# Design review: a helical minibinder against a DivIVA domain-containing protein

The target was a DivIVA domain-containing protein, and the sequence used may represent one domain of it. The site combined short helical segments with neighbouring loops, presenting hydrophobic side chains among acidic residues and exposed backbone.

Target sequence: MATDRPVAVLPPAPDGGRRVRIGGRFVGIAYRPLDVVAFVQEAGLQDWDEMDVVQSALIDWQGGGPETWEA

Starting binder, 75 residues: SRAERARRRYYAIFRKYSELIVAAGAPEDEKAFKEVVKEAEKEIKKDPDLRGKFEILYEKLKSLFEYRIKRKRAA

Modelled complex:
């Protein structure tokens, strides 16, 4: 059950970037992990830095981890 | 370095316990959440290089728990 997490980062798209969903809604397109951090902070985890976000189970990294940004 | 290895150990523990907070069957009330935190505290205490890191870990796990609960209720 890969969708219980509050944040999903979809696989890199052919048109570039990775679409991000929070609570099932698309919130934007990320091009690097720091973009995902910004989305998560705006959603309420304001004291979280990049390592907190990419090391937590908060994010369902689909089709590749936080090191993968090309389709 | 020793500091880098301690940081890696801390984030391994953080990832393990954050998975328990968001997985299927995750805690849905504060009582169940605190049981998860007690296990994380035991694991932190086993590593002398992580002395003092429990409070930071607790704050991150608590904020994740509260975030998940708020998102479920808002959805």
């Amino acid at each position: 059950m890969a969708t219980d997490r509050p944040v999903a980062v979809l696989p890199p798209a052919p048109d570039g970037g990775r679409r991000v969903r929070i609570g099932g809604r698309f919130v934007g397109i990320a091009y690097r992990p720091l973009d995902v951090v910004a989305f998560v902070q705006e959603a309420g985890l304001q004291d979280w830095d990049e390592m907190d976000v990419v090391q937590s189970a908060l994010i369902d990294w689909q089709g590749g981890g936080p090191e993968t940004w090309e389709a | 370095s020793r500091a880098e290895r301690a940081r890696r150990r801390y984030y391994a523990i953080f990832r393990k316990y954050s998975e328990l907070i968001v997985a299927a069957g995750a805690p849905e009330d504060e009582k169940a959440f605190k049981e998860v935190v007690k296990e994380a505290e035991k694991e932190i205490k086993k590593d002398p290089d992580l002395r003092g890191k429990f409070e930071i870990l607790y704050e991150k796990l608590k904020s994740l728990f509260e975030y998940r609960i708020k998102r479920k209720r808002a959805a």

The binder met this site with its first and third helices. All structures and binding effects described here were predicted by a model, and none is an experimental finding. Each round made one or two swaps in the best binder so far, called the reference, and was judged against it.

## Helix 1 and the aromatic contacts

Round 1 combined Tyr11→Lys and Phe14→Thr. What the pair produced was weaker predicted binding. In the reference, both residues lay on helix 1, Tyr11 against target Met51 and Gln55, and Phe14 among target Trp48, Asp52, Gln55 and Ser56. The variant could not be placed reliably on the target. Losing both rings probably removed useful packing surface, though their separate contributions were unresolved.

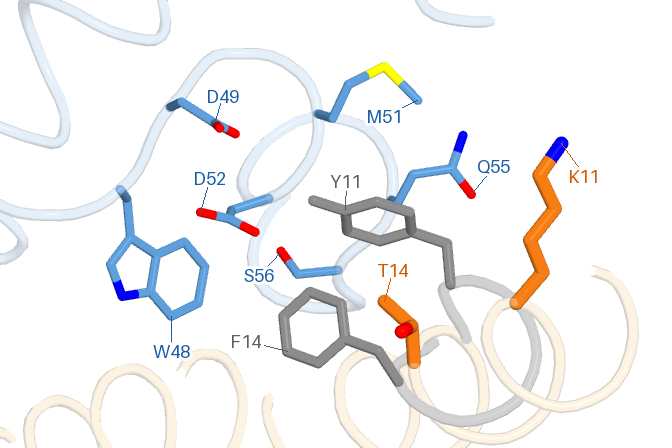
Tyr11→Lys and Phe14→Thr are overlaid on the reference pose, with old side chains in gray, new ones in orange and target residues, including Trp48, Met51 and Gln55, in blue. Here and below, any dashes link polar atoms that lie close in one sampled model; a bond that most other predictions lack is treated as absent in the text.

In round 2, adding Phe14→Val and Ala23→Asp to the binder was expected to weaken binding. No dependable pose emerged. Valine is hydrophobic but probably too short to cover the surface the ring had occupied. Binder Ala23 had only grazed target Asp4, and an aspartate there may have introduced charge repulsion.

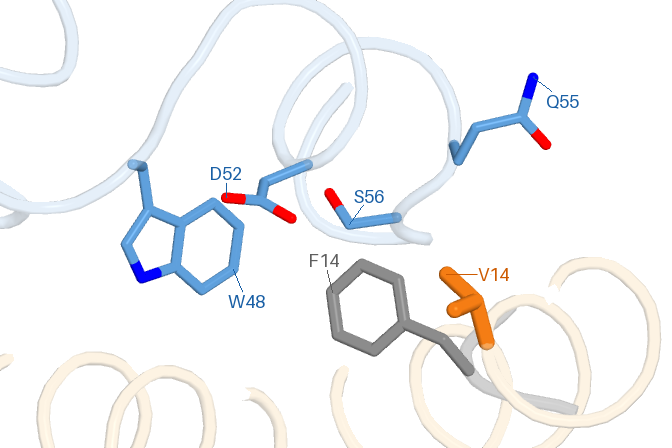
Phe14→Val is superimposed on the reference pose beside target Trp48, Asp52, Gln55 and Ser56.

The round 3 swaps, Phe14→Lys and Tyr67→Trp, seemed to hurt modelled binding. Binder Tyr67, on helix 3, had rested in a hydrophobic patch formed by target Pro6, Ala43, Leu45 and Leu58. Tryptophan may have been too bulky there, while lysine at position 14 offered a possible partner for target Asp52 but no flat face for target Trp48. The variant's placement was too uncertain to check either idea.

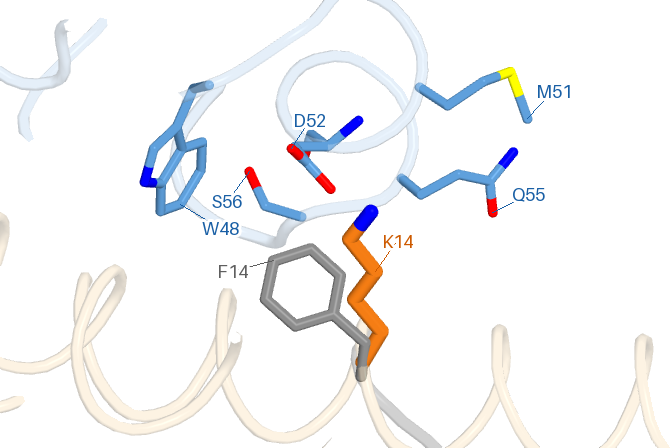
Phe14→Lys is laid onto the reference pose near target Trp48, Met51 and Asp52.

Round 4 paired Phe14→Tyr with Glu19→Asp, and the result was weaker computed binding. Both swaps were conservative: one added a hydroxyl to the ring, and the other shortened a helix 1 side chain that had touched target Ala57. Even so, the model found no convincing arrangement for the complex.

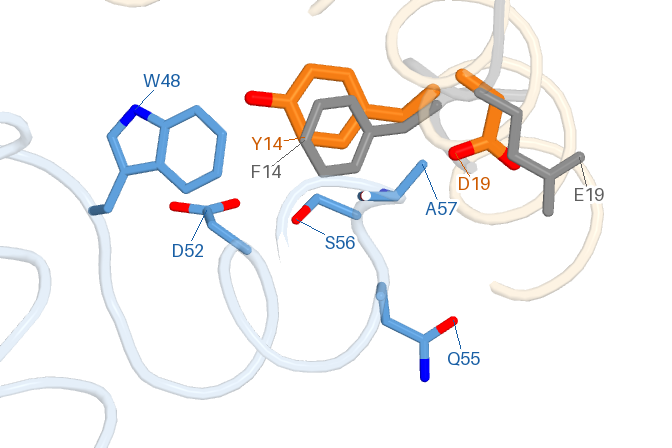
Phe14→Tyr and Glu19→Asp are overlaid on the reference pose with target Trp48, Ser56 and Ala57.

Introducing Ser18→Arg and Tyr67→Leu in round 5 was predicted to loosen binding. Binder Ser18 had sat against target Ser56 and hydrogen-bonded to the backbone of target Ala57, a close approach that probably left little room for arginine. Leucine may also have covered the patch around target Leu45 less fully than a ring. The new contacts could not be established.

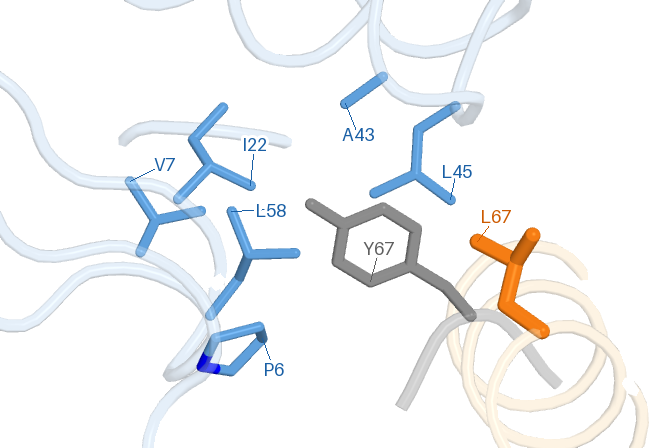
Tyr67→Leu is superimposed on the reference pose among target Pro6, Ala43, Leu45 and Leu58.

In round 6, Phe14→Tyr alone appeared to hurt predicted binding. The pose was again unreliable, so this swap was harmful even without its round 4 partner. A plausible reading is that the space beside target Trp48 and Asp52 could not accommodate or satisfy an added hydroxyl. The starting design remained the reference, with none of the swaps so far retained.

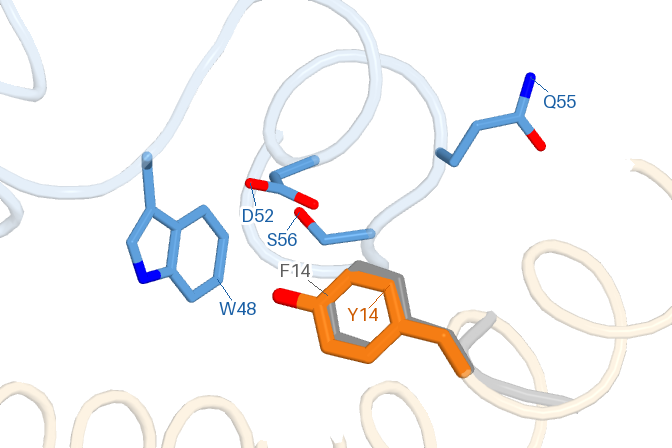
Phe14→Tyr is laid onto the reference pose beside target Trp48, Asp52, Gln55 and Ser56.

## The C-terminal end of helix 3

What Arg71→Met produced in round 7 was much tighter predicted binding. The arginine had hydrogen-bonded to the backbone of target Ala43, whereas methionine settled against target Pro6, Ile22 and Gly23. Binder Tyr67 took over the backbone bond and gained contact with target Ile22 and Gly44, while binder Ser63 lost its hydrogen bond to target Trp48. A flexible, uncharged side chain apparently suited this nonpolar corner better than a charged one. The variant became the reference.

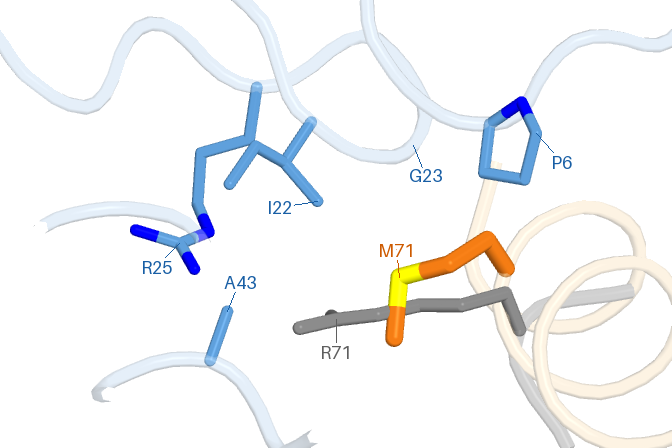
Arg71→Met is shown with target Pro6, Ile22, Gly23 and Ala43.

## The surface facing target Trp48 to Leu58

In round 8, adding Ser18→Val and Ala23→Lys was expected to make binding far weaker. In the reference, binder Ser18 touched target Ser56 and Ala57 and hydrogen-bonded to the latter's backbone. Valine has no hydroxyl, and its branching may have crowded the loop. Lysine might have attracted target Asp4, which the alanine scarcely reached, but no trustworthy pose supported that.

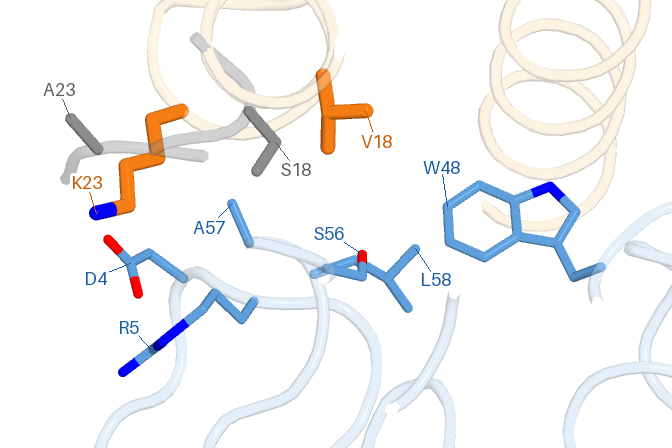
Ser18→Val and Ala23→Lys are shown near target Asp4, Ser56 and Ala57.

The round 9 combination, Tyr11→His and Phe14→Arg, seemed to hurt modelled binding badly. It put a smaller, more polar ring where tyrosine had met target Met51 and Gln55, and a charge where phenylalanine had met target Trp48, Asp52 and Ser56. Either could have disrupted helix 1 packing, and the bound arrangement was left uncertain.

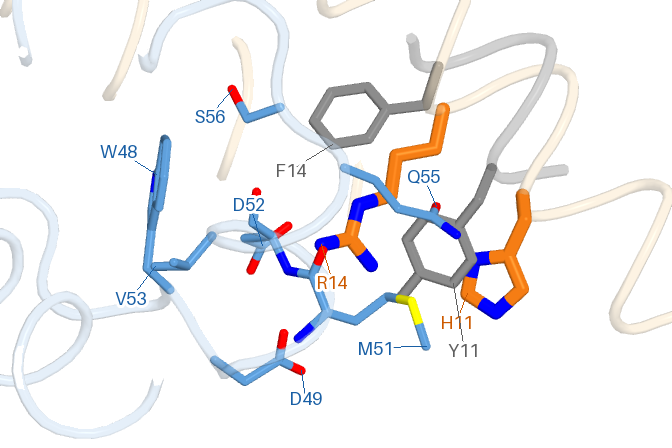
Tyr11→His and Phe14→Arg are shown with target Trp48, Met51, Asp52 and Gln55.

Round 10 made the single swap Leu64→Lys, which produced much weaker computed binding. The leucine had reached from helix 3 to target Trp48 and Leu58. The variant had no reliable pose, consistent with the cost of burying a charge between hydrophobic side chains.

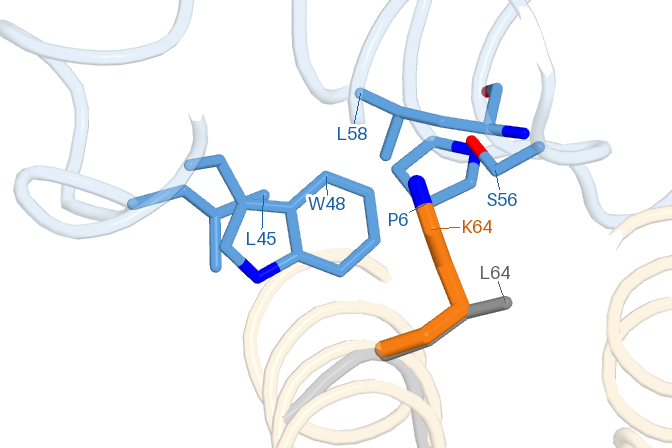
Leu64→Lys is overlaid on the reference pose near target Leu45, Trp48 and Leu58.

Putting Arg15→His and Ala24→Val into the binder in round 11 was predicted to weaken binding sharply. Binder Arg15 had leaned on target Ser56 and hydrogen-bonded to its backbone, despite the like charge of target Arg5 nearby. Histidine may have lacked the reach to do the same, while valine added bulk where alanine had only brushed target Asp4. The complex was poorly defined, and neither swap could be singled out.

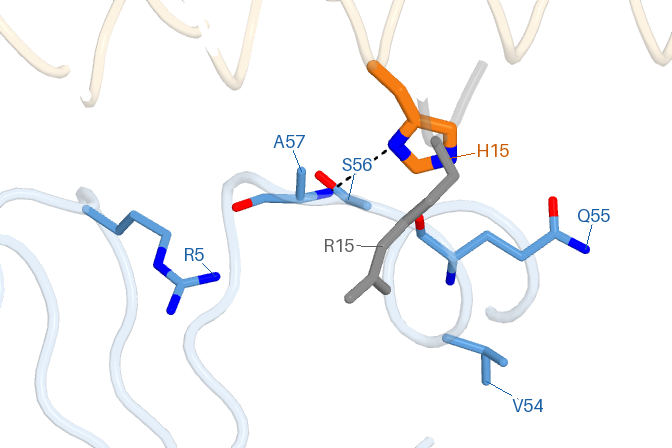
Arg15→His is shown beside target Arg5, Gln55 and Ser56.

In round 12, Phe14→Arg by itself appeared to damage predicted binding severely. No credible placement remained, so the round 9 histidine was not needed for a large loss. Any attraction to target Asp52 presumably failed to replace the ring's fit against target Trp48 and Ser56.

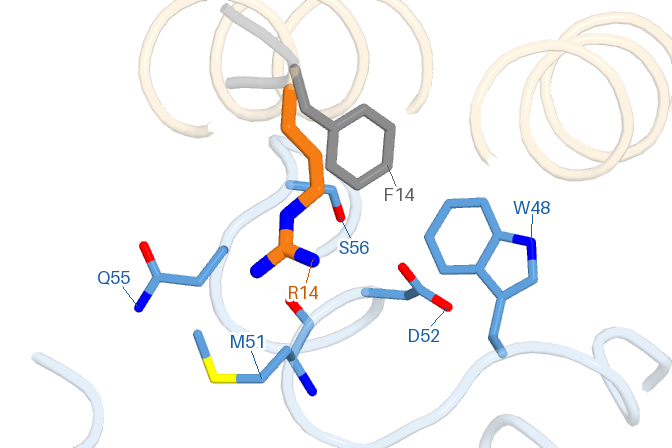
Phe14→Arg is superimposed on the reference pose with target Trp48, Asp52 and Ser56.

Round 13 joined Ser18→Leu with Leu64→Phe, and what came of it was far weaker modelled binding. The first swap removed the hydroxyl beside the backbone of target Ala57, and the second enlarged the residue against target Trp48 and Leu58. Crowding at either position was plausible, although the pose was too doubtful to show it. The round 7 design was still the reference.

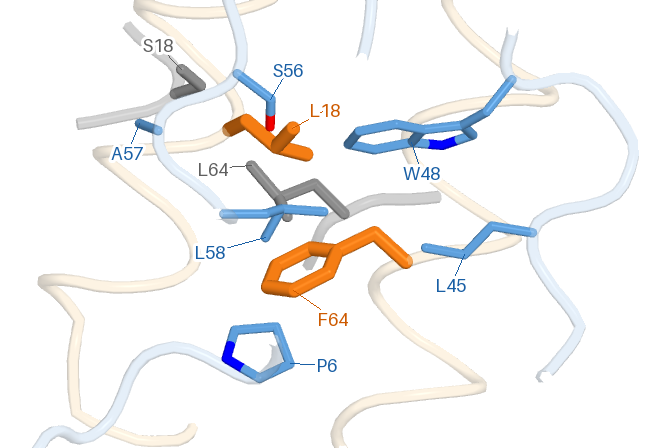
Ser18→Leu and Leu64→Phe are shown among target Trp48, Ser56, Ala57 and Leu58.

## The middle of helix 3

In round 14, adding Ser63→Gln and Tyr67→Phe was expected to make binding much tighter. Glutamine hydrogen-bonded to target Trp48, which the serine had merely touched. Phenylalanine kept the ring against target Pro6, Ile22, Ala43, Leu45 and Leu58, but gave up contact with target Gly44 and the bond to the Ala43 backbone.

Binder Lys70 now bonded to that backbone, and binder Arg68 to the backbone of target Asp4. Binder Arg15 lost its backbone bond to target Ser56 and gained contact with target Gln55. Glutamine's longer reach and a less polar ring may both have helped, but neither was tested alone. Both swaps entered the reference.

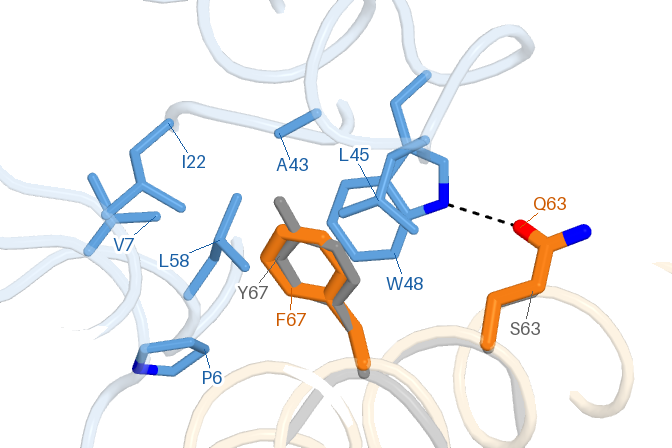
Ser63→Gln and Tyr67→Phe are shown with target Pro6, Ile22, Leu45, Trp48 and Leu58.

## The target's N-terminal loop

The round 15 swap, Arg68→Tyr, seemed to hurt computed binding. Tyrosine preserved the contact with target Pro6 and the hydrogen bond to the backbone of target Asp4, but lost the salt bridge to that aspartate. The bulky ring presumably brought nothing in compensation, and the reference was unchanged.

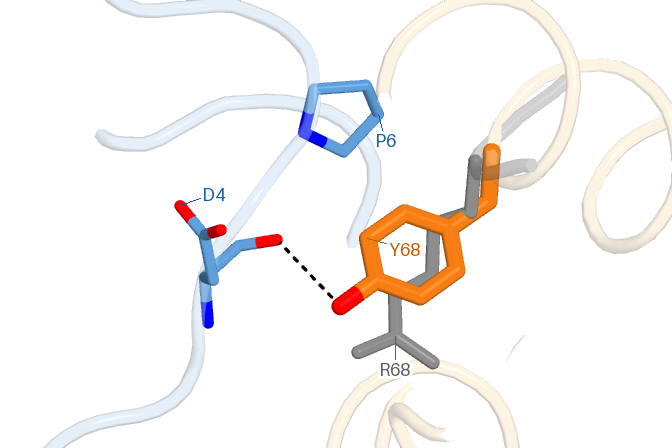
Arg68→Tyr is shown beside target Asp4 and Pro6.

What Pro27→Arg and Arg68→Val produced in round 16 was tighter predicted binding. Valine stayed against target Pro6 while giving up both the salt bridge and the hydrogen bond to target Asp4. On helix 1, Pro27 had hardly reached that aspartate, and the arginine replacing it made no persistent target contact. Binder Val22 and Ala26, however, now rested on target Asp4, while binder Ser18 lost its packing against target Ala57 but kept its hydrogen bond.

The salt bridge was therefore dispensable in this combination. A smaller residue at position 68, removal of the proline, or both may have let helix 1 sit closer to the loop. Both swaps were kept.

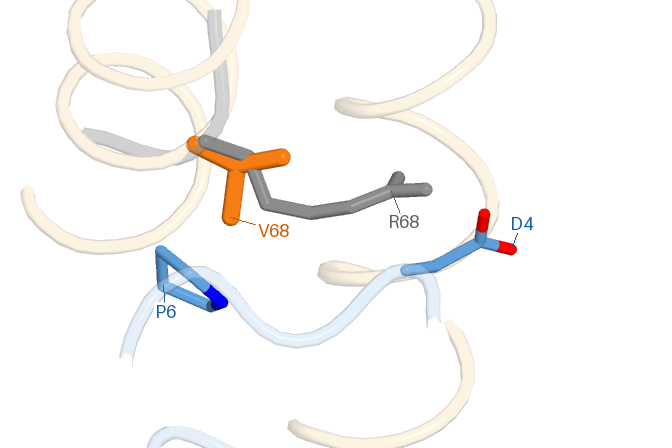
Arg68→Val is shown beside target Asp4 and Pro6.

## The interface as a whole

The round 16 design ranked best overall, with predicted binding far better than that of the start. It carried Pro27→Arg, Ser63→Gln, Tyr67→Phe, Arg68→Val and Arg71→Met, and its interface was modelled with confidence.

Final binder: SRAERARRRYYAIFRKYSELIVAAGAREDEKAFKEVVKEAEKEIKKDPDLRGKFEILYEKLKQLFEFVIKMKRAA

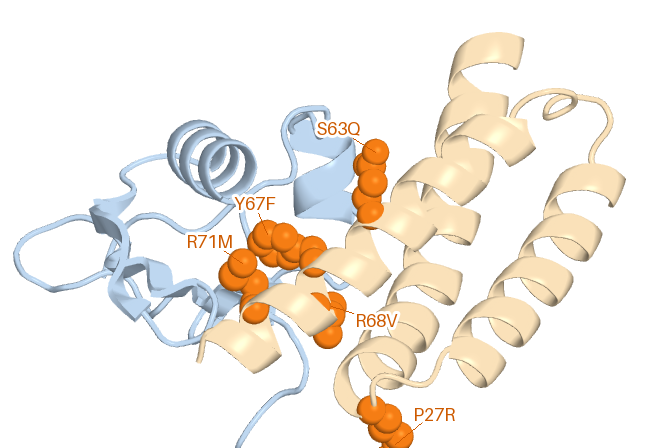
The final complex is shown with the target in pale blue, the binder in pale orange and the side chains that differ from the start as orange spheres.

On helix 1, the predictions favored phenylalanine at position 14, against target Trp48, Asp52, Gln55 and Ser56. Every variant that replaced it ranked lower, including those with only tyrosine or arginine substituted. They also supported keeping binder Tyr11 against target Met51, Arg15 beside target Gln55, and a small hydrogen-bonding serine at position 18, although these positions were changed only in paired swaps.

On helix 3, the predictions favored a nonpolar face: Leu64 against target Trp48 and Leu58, Phe67 in the patch around target Leu45, and Met71 against target Pro6, Ile22 and Gly23. Methionine was the only gain isolated by a single swap. Binder Val68 beside target Pro6 and binder Gln63 bonded to target Trp48 were favored as members of pairs, as was Phe67. Long polar side chains lined this face, with binder Lys60 pairing with target Asp52 and binder Lys70 reaching the backbone of target Ala43, though neither lysine was varied.

The predictions argued against positive charge at binder positions 14, 64 and 71, against tyrosine at 14 or 68 and, less certainly, against added bulk at 18. Overall, they favored closely fitted hydrophobic side chains at the centre of the site, with charges and hydrogen bonds around its edge.